How does a small protein grip a surface that mixes positive charges with nonpolar side chains? Arginine and lysine need polar partners in exchange for the water they give up, while leucine and isoleucine call for close, greasy packing. This site on the Phytoplasma enzyme bis(5'-nucleosyl)-tetraphosphatase (symmetrical) asks both of a 65-residue minibinder.

Target sequence: MLLTKIRQIVENKLKNFPLRLSHSLRVYRTATKLARHYRKPSLPIQIAALFHDFTKNDSFEQQKPYLTKISIIKYQKTPAIFHALSAANFLKKELGINNKIILNAIKKHVWGDIKMNYCDKIVFLSDKIEPKRNYPQRKYFEKLAYLDIHQAIYEILKNNFDYFLKKNHPLPSNYQLILESLKKDIKKKIL

Starting binder: MIDIKLDDDGELIMETLLDFLDKYGEKDAKKFLEILIKKGKVPKEDQEYYRQQLKEAVKFIKSNK

A model of the two together, with the target as the first chain:
Amino acid sequence: MLLTKIRQIVENKLKNFPLRLSHSLRVYRTATKLARHYRKPSLPIQIAALFHDFTKNDSFEQQKPYLTKISIIKYQKTPAIFHALSAANFLKKELGINNKIILNAIKKHVWGDIKMNYCDKIVFLSDKIEPKRNYPQRKYFEKLAYLDIHQAIYEILKNNFDYFLKKNHPLPSNYQLILESLKKDIKKKIL
Amino acid sequence: MIDIKLDDDGELIMETLLDFLDKYGEKDAKKFLEILIKKGKVPKEDQEYYRQQLKEAVKFIKSNK
């Protein structure tokens, strides 16, 4: 019903972007496996994973109705976030999904946030480790994800932080606070 | 029939259950899950997890939020 409808909408939207569609489906399947592994509610995770990149291939003009003026100004130097915001707001505005667990997981999937619940963490992680991601550490991070989800997320974000600093690429201003929040989560070991 | 691709990782079990719930409703979806369990299609450690996920999916759909 709801999940089947969401999947059909994503498949239709991305029909001309088969690589994006295939990625979204792999993230959805990876997230389903992680939800089962950690015994977490599957349906919110599955919806958020399916929809997370819904607007990734849209132009800025197509996304703009789903972005606030404040968010455009705030993130103009880190525009990678825009599709996360516009996808979540599209899901809310056009499809009537008001569930904050789902919407926040979509919004946070690019680099996380200071406060992340189970859905935020699993969707973020699934996006980075799905089987066709092509980077040397993928299999290590995948193995780590099933052993210690917080350590896996931390190491992925730390690796990205070091890479972006080396390349002088802009990061969101709260990135170091996100890393510190994950260090606390590692210490508590509670998902 | 309802002969569905089920793998050892169980990732398609949840999708199959939700599709069955959509087509035939809560009562029949629960019955279908118990049939899969009796047939040995669901790993023992996951059986209660899937019962719980089906219950939560029904609750989520009724809230429609």

The binder meets the target through an early loop and its first and third helices. All structures and binding effects here are computed predictions, and none is a laboratory measurement. Each mutant is built from the running best and compared with it, beginning with the starting binder.

Q: Does the Q53K/K65L mutant gain or lose affinity compared with the running best?

A: It is predicted to lose a great deal and is dropped. Binder Gln53 rests against target Pro41 and Ser42 and hydrogen-bonds to the Ser42 backbone, while binder Lys65 has no lasting contact. The mutant cannot be placed reliably. Repulsion from target Arg39 and Lys40 is a plausible cause, though Q53K is not tested alone.

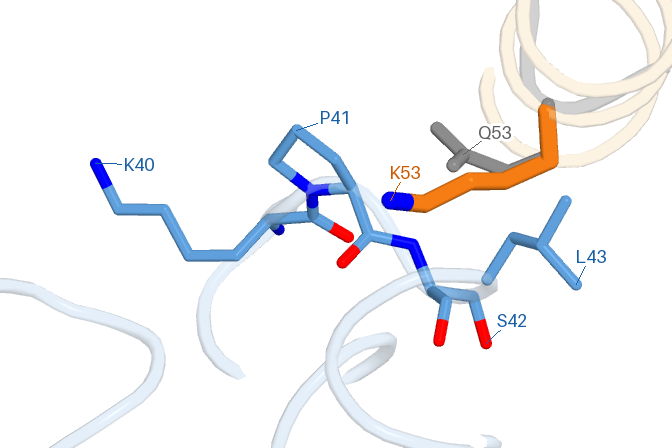
Q53K on the earlier pose near target Pro41 and Ser42, with the old side chain gray, the new one orange and target residues blue. Only one of the repeated predictions is pictured each time, with dashes for its possible hydrogen bonds; a bond that most other predictions lack is treated as absent in the text.

Q: What happens to binding when the binder carries Y49H/Q53D/A57V?

A: Predicted binding deteriorates sharply, so the starting binder stays. Binder Tyr49 lies against target Arg36 and Arg39 and hydrogen-bonds to the Lys40 backbone. Binder Gln53 holds target Ser42, and binder Ala57 grazes target Leu43. With this face of helix 3 rewritten, no dependable complex emerges, and no single edit can be blamed.

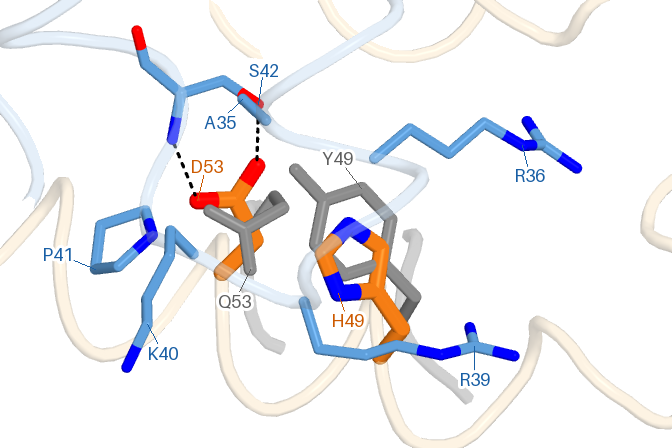
Y49H/Q53D beside target Arg36, Arg39, Lys40 and Ser42.

Q: What is the effect of K5D/L12I/G25N?

A: Negative, as modelled, and the edits are discarded. Binder positions 5 and 25 have no steady partner before or after, while Ile12 gives up Leu12's faint contact with target Arg29. A backbone hydrogen bond between binder Asp9 and target Arg36 also disappears, suggesting that the early loop shifts.

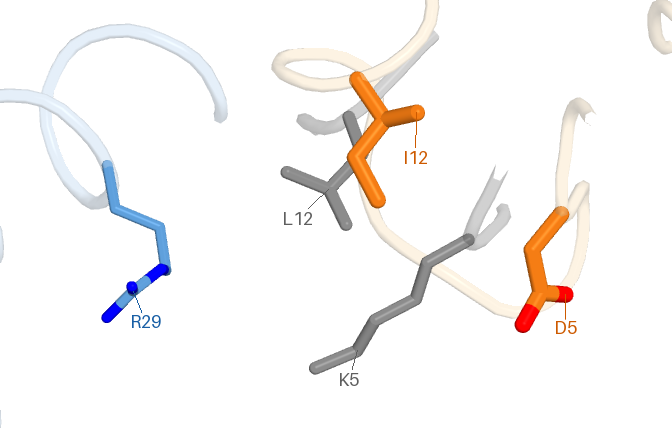
L12I and K5D, shown with target Arg29.

Q: Consider E11K/D46G/N64Y. Does it raise, lower or preserve binding?

A: It lowers predicted binding greatly and is set aside. In the running best, Glu11 leans on target Lys33, binder Asp46 forms a salt bridge with target Arg39, and binder Asn64 skims target Gly96. The mutant's placement is uncertain. Removing acids beside a basic surface could hurt, as could putting flexible glycine in a helix.

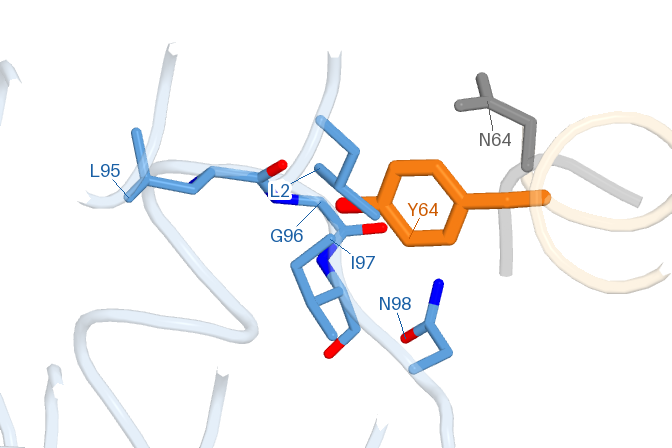
N64Y overlaid on the earlier pose, near target Gly96, Ile97 and Asn98.

Q: Is D8E/L18Y affinity-enhancing, affinity-reducing or affinity-neutral?

A: Affinity-enhancing in the prediction, and it becomes the running best. Binder Leu18 touches target Leu3. Tyr18 keeps that contact, reaches target Leu43 and hydrogen-bonds to Ser42. A ring tipped with a hydroxyl seems suited to leucines bordered by a serine. Binder position 8 has no stable contact either way, although its contribution cannot be excluded.

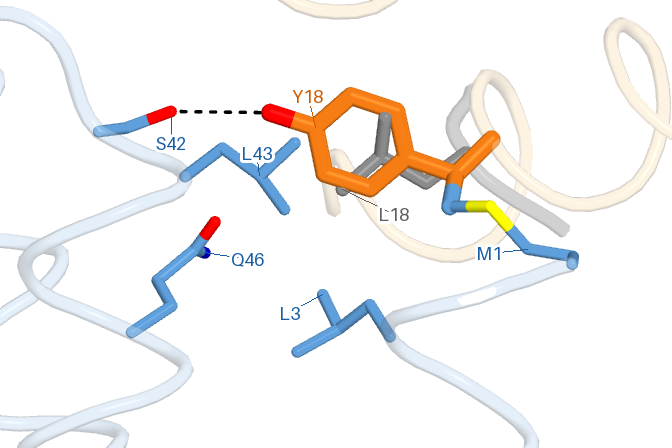
L18Y among target Leu3, Ser42 and Leu43.

Q: I only have budget for mutants that improve binding. Does Y18Q/Y49E qualify?

A: It doesn't; computed binding falls steeply. The edits remove the ring against target Leu3 and Leu43 along with the ring against target Arg36 and Arg39, and no trustworthy pose remains. Glutamate might look attractive beside arginines, but here its charge apparently cannot make up for the lost packing.

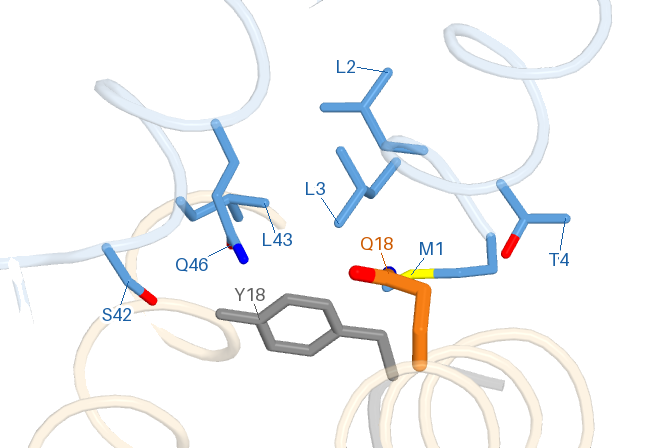
Y18Q on the earlier pose, with target Leu3, Ser42 and Leu43.

Q: Does D46N/F60Y gain or lose affinity against the running best?

A: Neither; predicted affinity is about the same, and the edits are not adopted. Binder Asn46 still lies against target Arg36 and replaces the salt bridge to Arg39 with a hydrogen bond. Binder Tyr60 retains phenylalanine's packing with target Leu43, Ile47 and Ile102, though not Asn99. These conservative edits seem to preserve the essential chemistry.

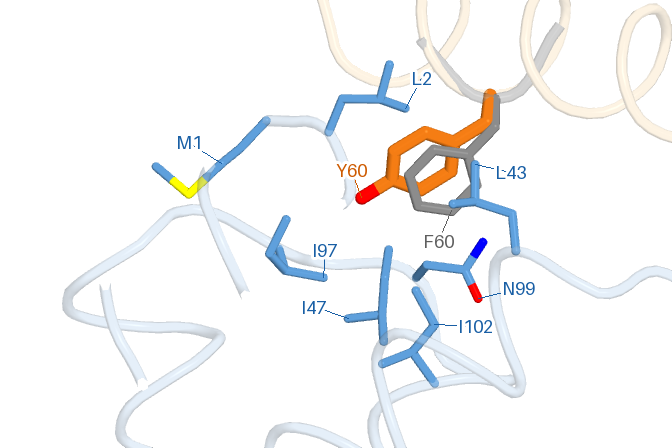
F60Y beside target Leu43, Ile47, Asn99 and Ile102.

Q: What happens to binding with Y18N/N64S?

A: It is expected to deteriorate badly, so the running best stands. Binder Asn18 touches target Leu3 and hydrogen-bonds to Gln46, but lacks tyrosine's contacts with Leu43 and Ser42. Binder Ser64 loses a light brush with the target loop from Gly96 to Asn99. A small amide is probably a poor substitute for the ring at position 18.

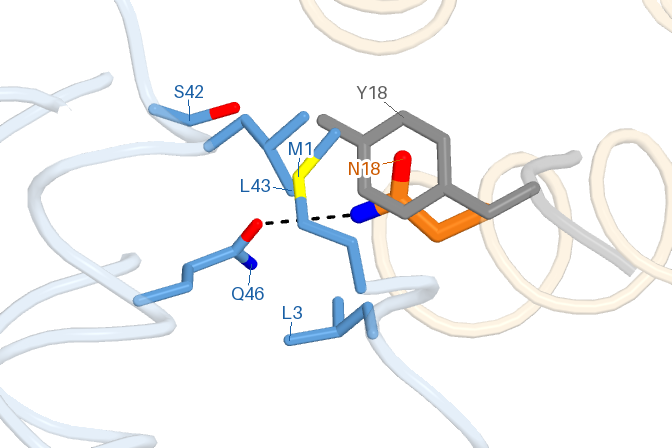
Y18N with target Leu3, Ser42, Leu43 and Gln46.

Q: Briefly, what is the effect of E15M/A57L?

A: Strongly negative, by prediction, and neither edit is kept. Binder Glu15 pairs with target Arg7, and binder Ala57 only just reaches target Leu43. Methionine cannot form that salt bridge, and leucine may crowd the interface, but without a reliable model of the mutant complex both explanations are tentative.

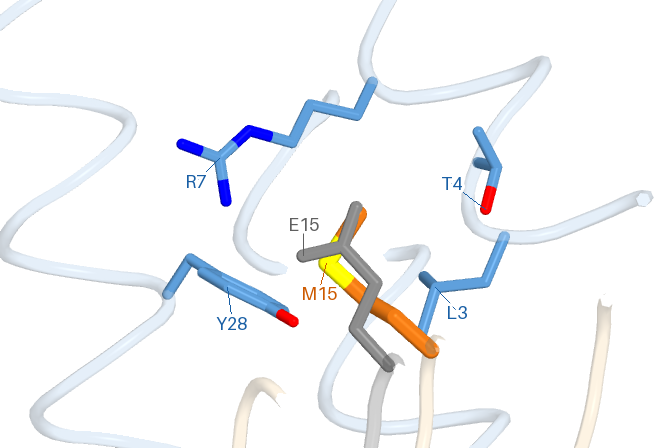
E15M near target Leu3, Thr4, Arg7 and Tyr28.

Q: Consider E11K/F60R. Is binding raised, lowered or preserved?

A: Modelled binding is lowered drastically, and the mutant is dropped. Binder Glu11 merely grazes target Arg36, whereas binder Phe60 nestles among target Leu43, Ile47, Asn99 and Ile102. No convincing pose is found. Arginine would bring charge into a largely nonpolar patch, and lysine would face a basic one, so either could be responsible.

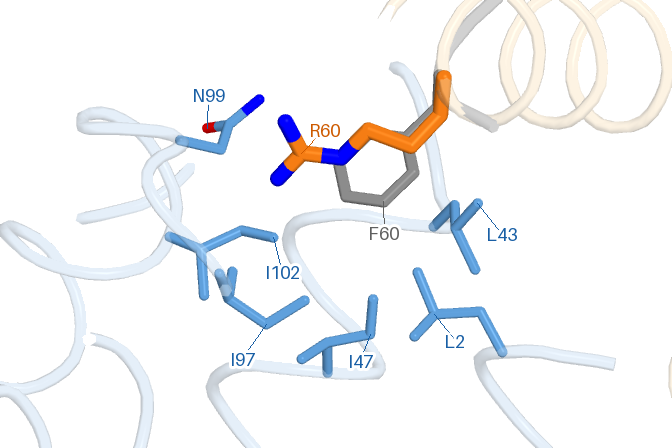
F60R superimposed on the earlier pose, among target Leu43, Ile47 and Ile102.

Q: How does E11Y/Q53D/N64Q classify: affinity-enhancing, reducing or neutral?

A: It is computed to enhance affinity, and all three edits carry forward. Binder Asp53 keeps glutamine's hydrogen bond to the target Ser42 backbone, adding packing and a bond to the serine side chain. Binder Glu56 now meets target Pro41. Binder Tyr11 has no steady partner, and Gln64 remains peripheral. The closer fit at Ser42 may explain the gain. Q53D also appeared in the poorly faring Y49H/Q53D/A57V, so its context evidently matters.

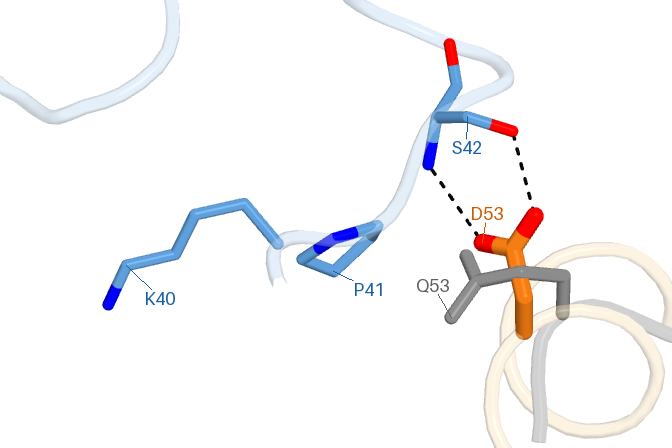
Q53D beside target Lys40, Pro41 and Ser42.

Q: If only improved binding earns a place in the budget, does Y11V/I13L qualify?

A: It qualifies; predicted binding goes up, making this the running best. Binder Val11 lightly touches target Arg36, and position 13 still has no regular contact, so the edited side chains explain little. Elsewhere, binder Glu8 gains a salt bridge to target Lys33, and binder Tyr18 and Tyr50 gain hydrogen bonds to target Gln46 and Arg36, respectively. The loop may be settling differently.

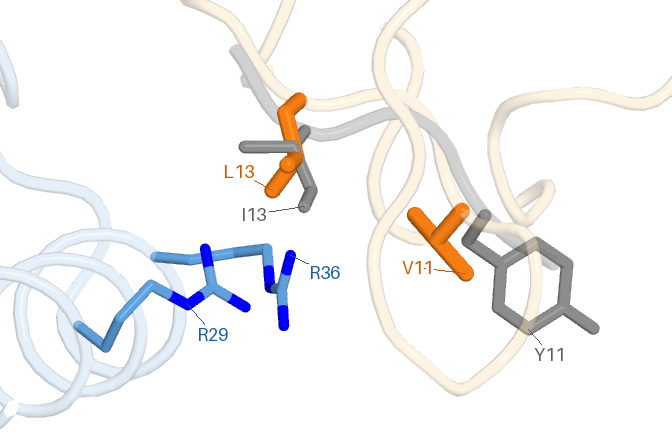
Y11V/I13L with target Arg29 and Arg36.

Q: Does the E15V/D22F mutant gain or lose affinity?

A: It loses heavily in the prediction and is not retained. Binder Glu15 sits against target Leu3 and Tyr28, hydrogen-bonding to the latter, while Val15 scarcely reaches either. Binder Phe22 adds target Leu2 to Asp22's contact with Met1, and other contacts reshuffle, with binder Asp9 replacing Glu8 at target Lys33. As with E15M/A57L, losing a polar group at position 15 may be costly.

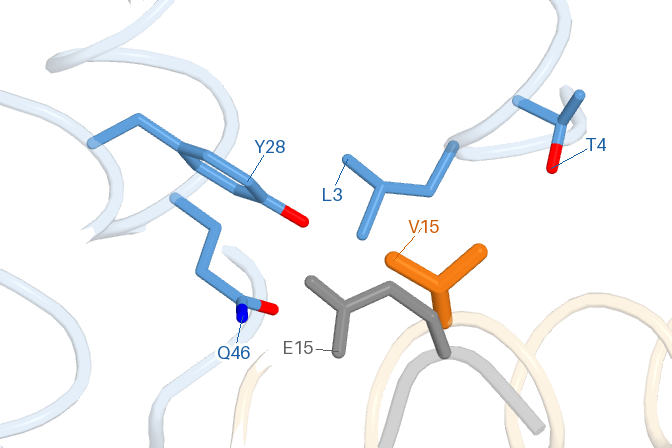
E15V near target Leu3, Thr4 and Tyr28.

Q: What happens when the present running best carries Y18Q/Y49E?

A: Predicted binding again deteriorates severely, and both tyrosines stay. By now binder Tyr18 contacts target Leu3, Leu43, Ser42 and Gln46, while binder Tyr49 spans target Arg36, Arg39 and Lys40. The mutant has no well-defined placement, suggesting that the intervening gains have not made this pair dispensable.

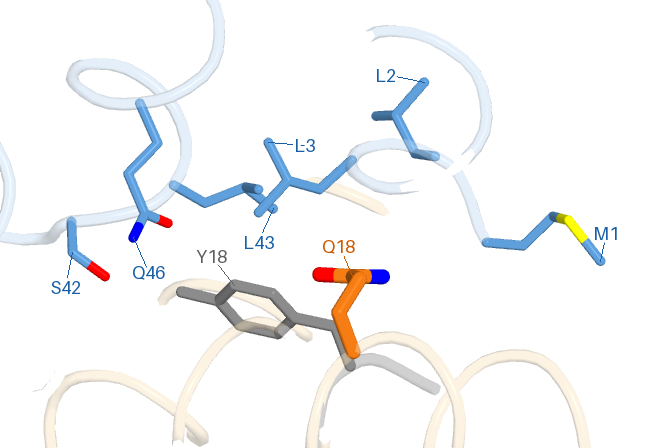
Y18Q laid over the earlier pose, near target Leu3, Ser42, Leu43 and Gln46.

Q: In short, what does D46P/D53H do to binding?

A: The computed effect is very negative, and the running best is unchanged. The edits remove binder Asp46, which pairs with target Arg39, and binder Asp53, which hydrogen-bonds to target Ser42. The resulting complex is too uncertain to read. Proline may distort helix 3, and histidine may fit poorly against the serine.

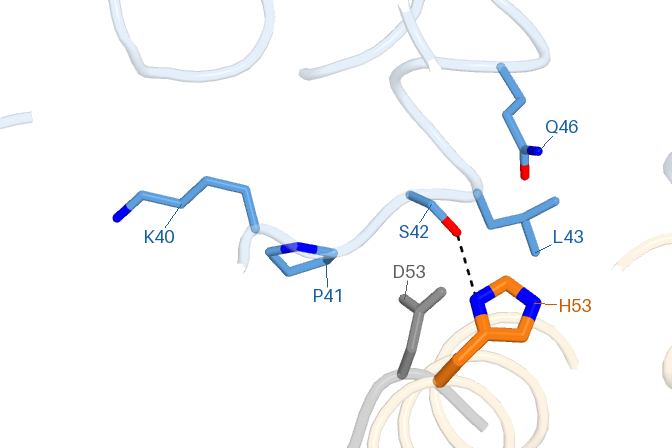
D53H on the earlier pose, beside target Pro41, Ser42 and Leu43.

Q: Consider L13A/Y50F. Does it raise, lower or preserve binding?

A: It lowers modelled binding and is left behind. Lacking the hydroxyl, binder Phe50 loses the hydrogen bond to target Arg36 and only brushes it. Neither Leu13 nor Ala13 steadily contacts the target. Binder Tyr18 and Tyr49 also lose contacts with target Gln46 and Lys40, respectively, and new salt bridges from binder Asp9 and Asp46 apparently do not compensate.

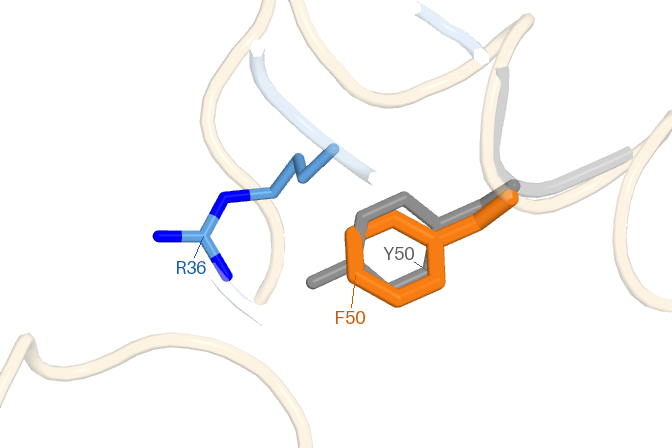
Y50F next to target Arg36.

Q: Is D3E/M14P affinity-enhancing, affinity-reducing or affinity-neutral?

A: Affinity-enhancing, as predicted, and it takes over as the running best. Binder Met14 hardly meets target Ser42, whereas Pro14 fits against both Thr32 and Ser42. Proline's rigid ring may suit the start of helix 1 and steady the preceding loop. There, binder Asp9, Val11 and Leu13 now engage target Lys33, Arg36 and Arg29, respectively, although binder Tyr18 and Tyr50 lose hydrogen bonds. Binder position 3 makes no steady contact before or after, but its edit is not tested separately.

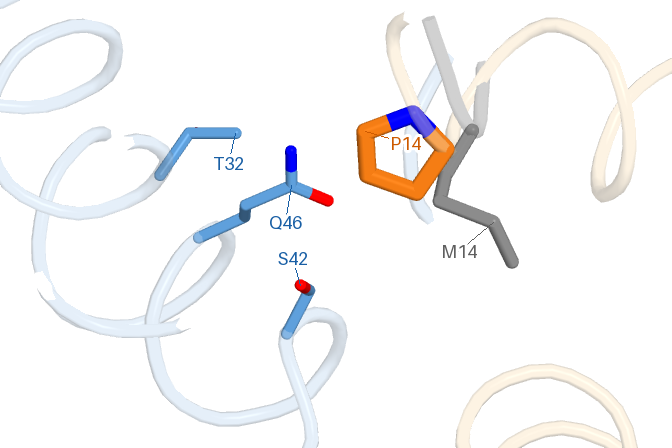
M14P with target Thr32, Ser42 and Gln46.

Q: My budget covers only mutants that bind better. Does V11E/P14L qualify?

A: It doesn't; expected binding drops a long way. Binder Glu11 lies against target Arg29, where Val11 met Arg36, and binder Leu14 only skims target Thr32, Ser42 and Gln46. Some polar contacts appear elsewhere, but binder Glu8 and Leu13 release target Lys33 and Arg29. Together the edits probably unseat the loop.

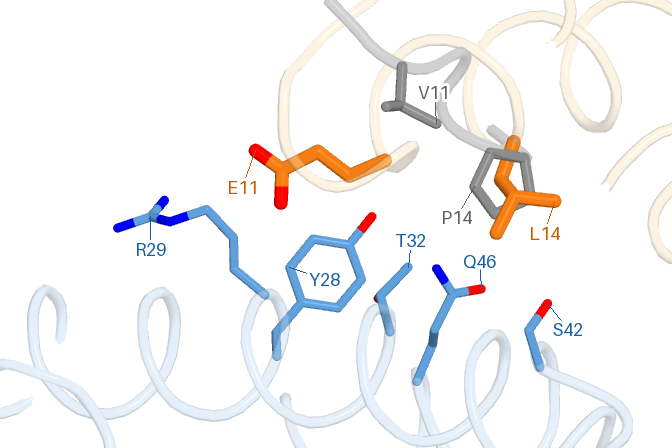
V11E/P14L near target Arg29, Thr32 and Ser42, with the old binder laid onto the new pose.

The overall best is the D3E/M14P mutant, which is predicted to bind far better than the start and has a confidently modelled interface. Its accumulated edits are D3E/D8E/E11V/I13L/M14P/L18Y/Q53D/N64Q.

Final binder: MIEIKLDEDGVLLPETLYDFLDKYGEKDAKKFLEILIKKGKVPKEDQEYYRQDLKEAVKFIKSQK

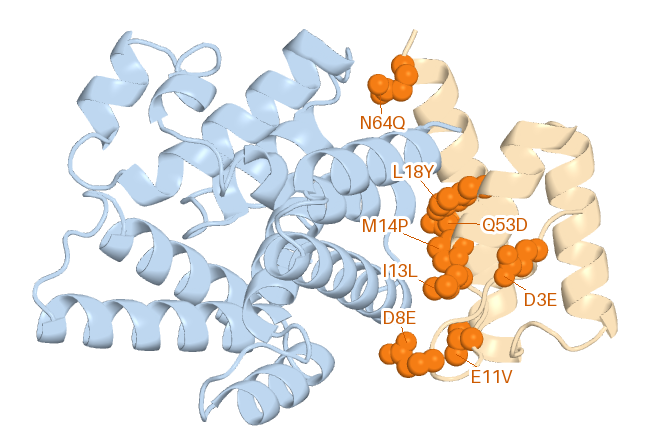
The whole final complex, with the target pale blue, the binder pale orange and side chains that differ from the start as orange spheres.

Q: What does this target want from a binder?

A: The predictions favor aromatic packing surrounded by acidic and hydrogen-bonding groups. Binder Tyr18 covers target Met1, Leu3 and Leu43. Binder Tyr49 lies along target Arg36, Arg39 and Lys40, with binder Tyr50 also against Arg36. Binder Phe60 covers the patch around target Leu43, Ile47 and Ile102, where tyrosine also appears acceptable.

Among polar groups, they favor binder Glu15 facing target Tyr28, Arg29 and Gln46, binder Asp53 at target Ser42, and loop acids at binder positions 7 to 9 facing target Lys33 and Arg36. Aspartate or asparagine at binder position 46 can serve target Arg39. Binder Val11, Leu13 and Pro14 supply close packing where the loop enters helix 1.

They disfavor replacing the binder's aromatic rings with small polar or charged side chains, lysine at 11 or 53, nonpolar residues at 15, and glycine or proline at 46. Because every mutant combines edits, these preferences for individual positions remain inferences.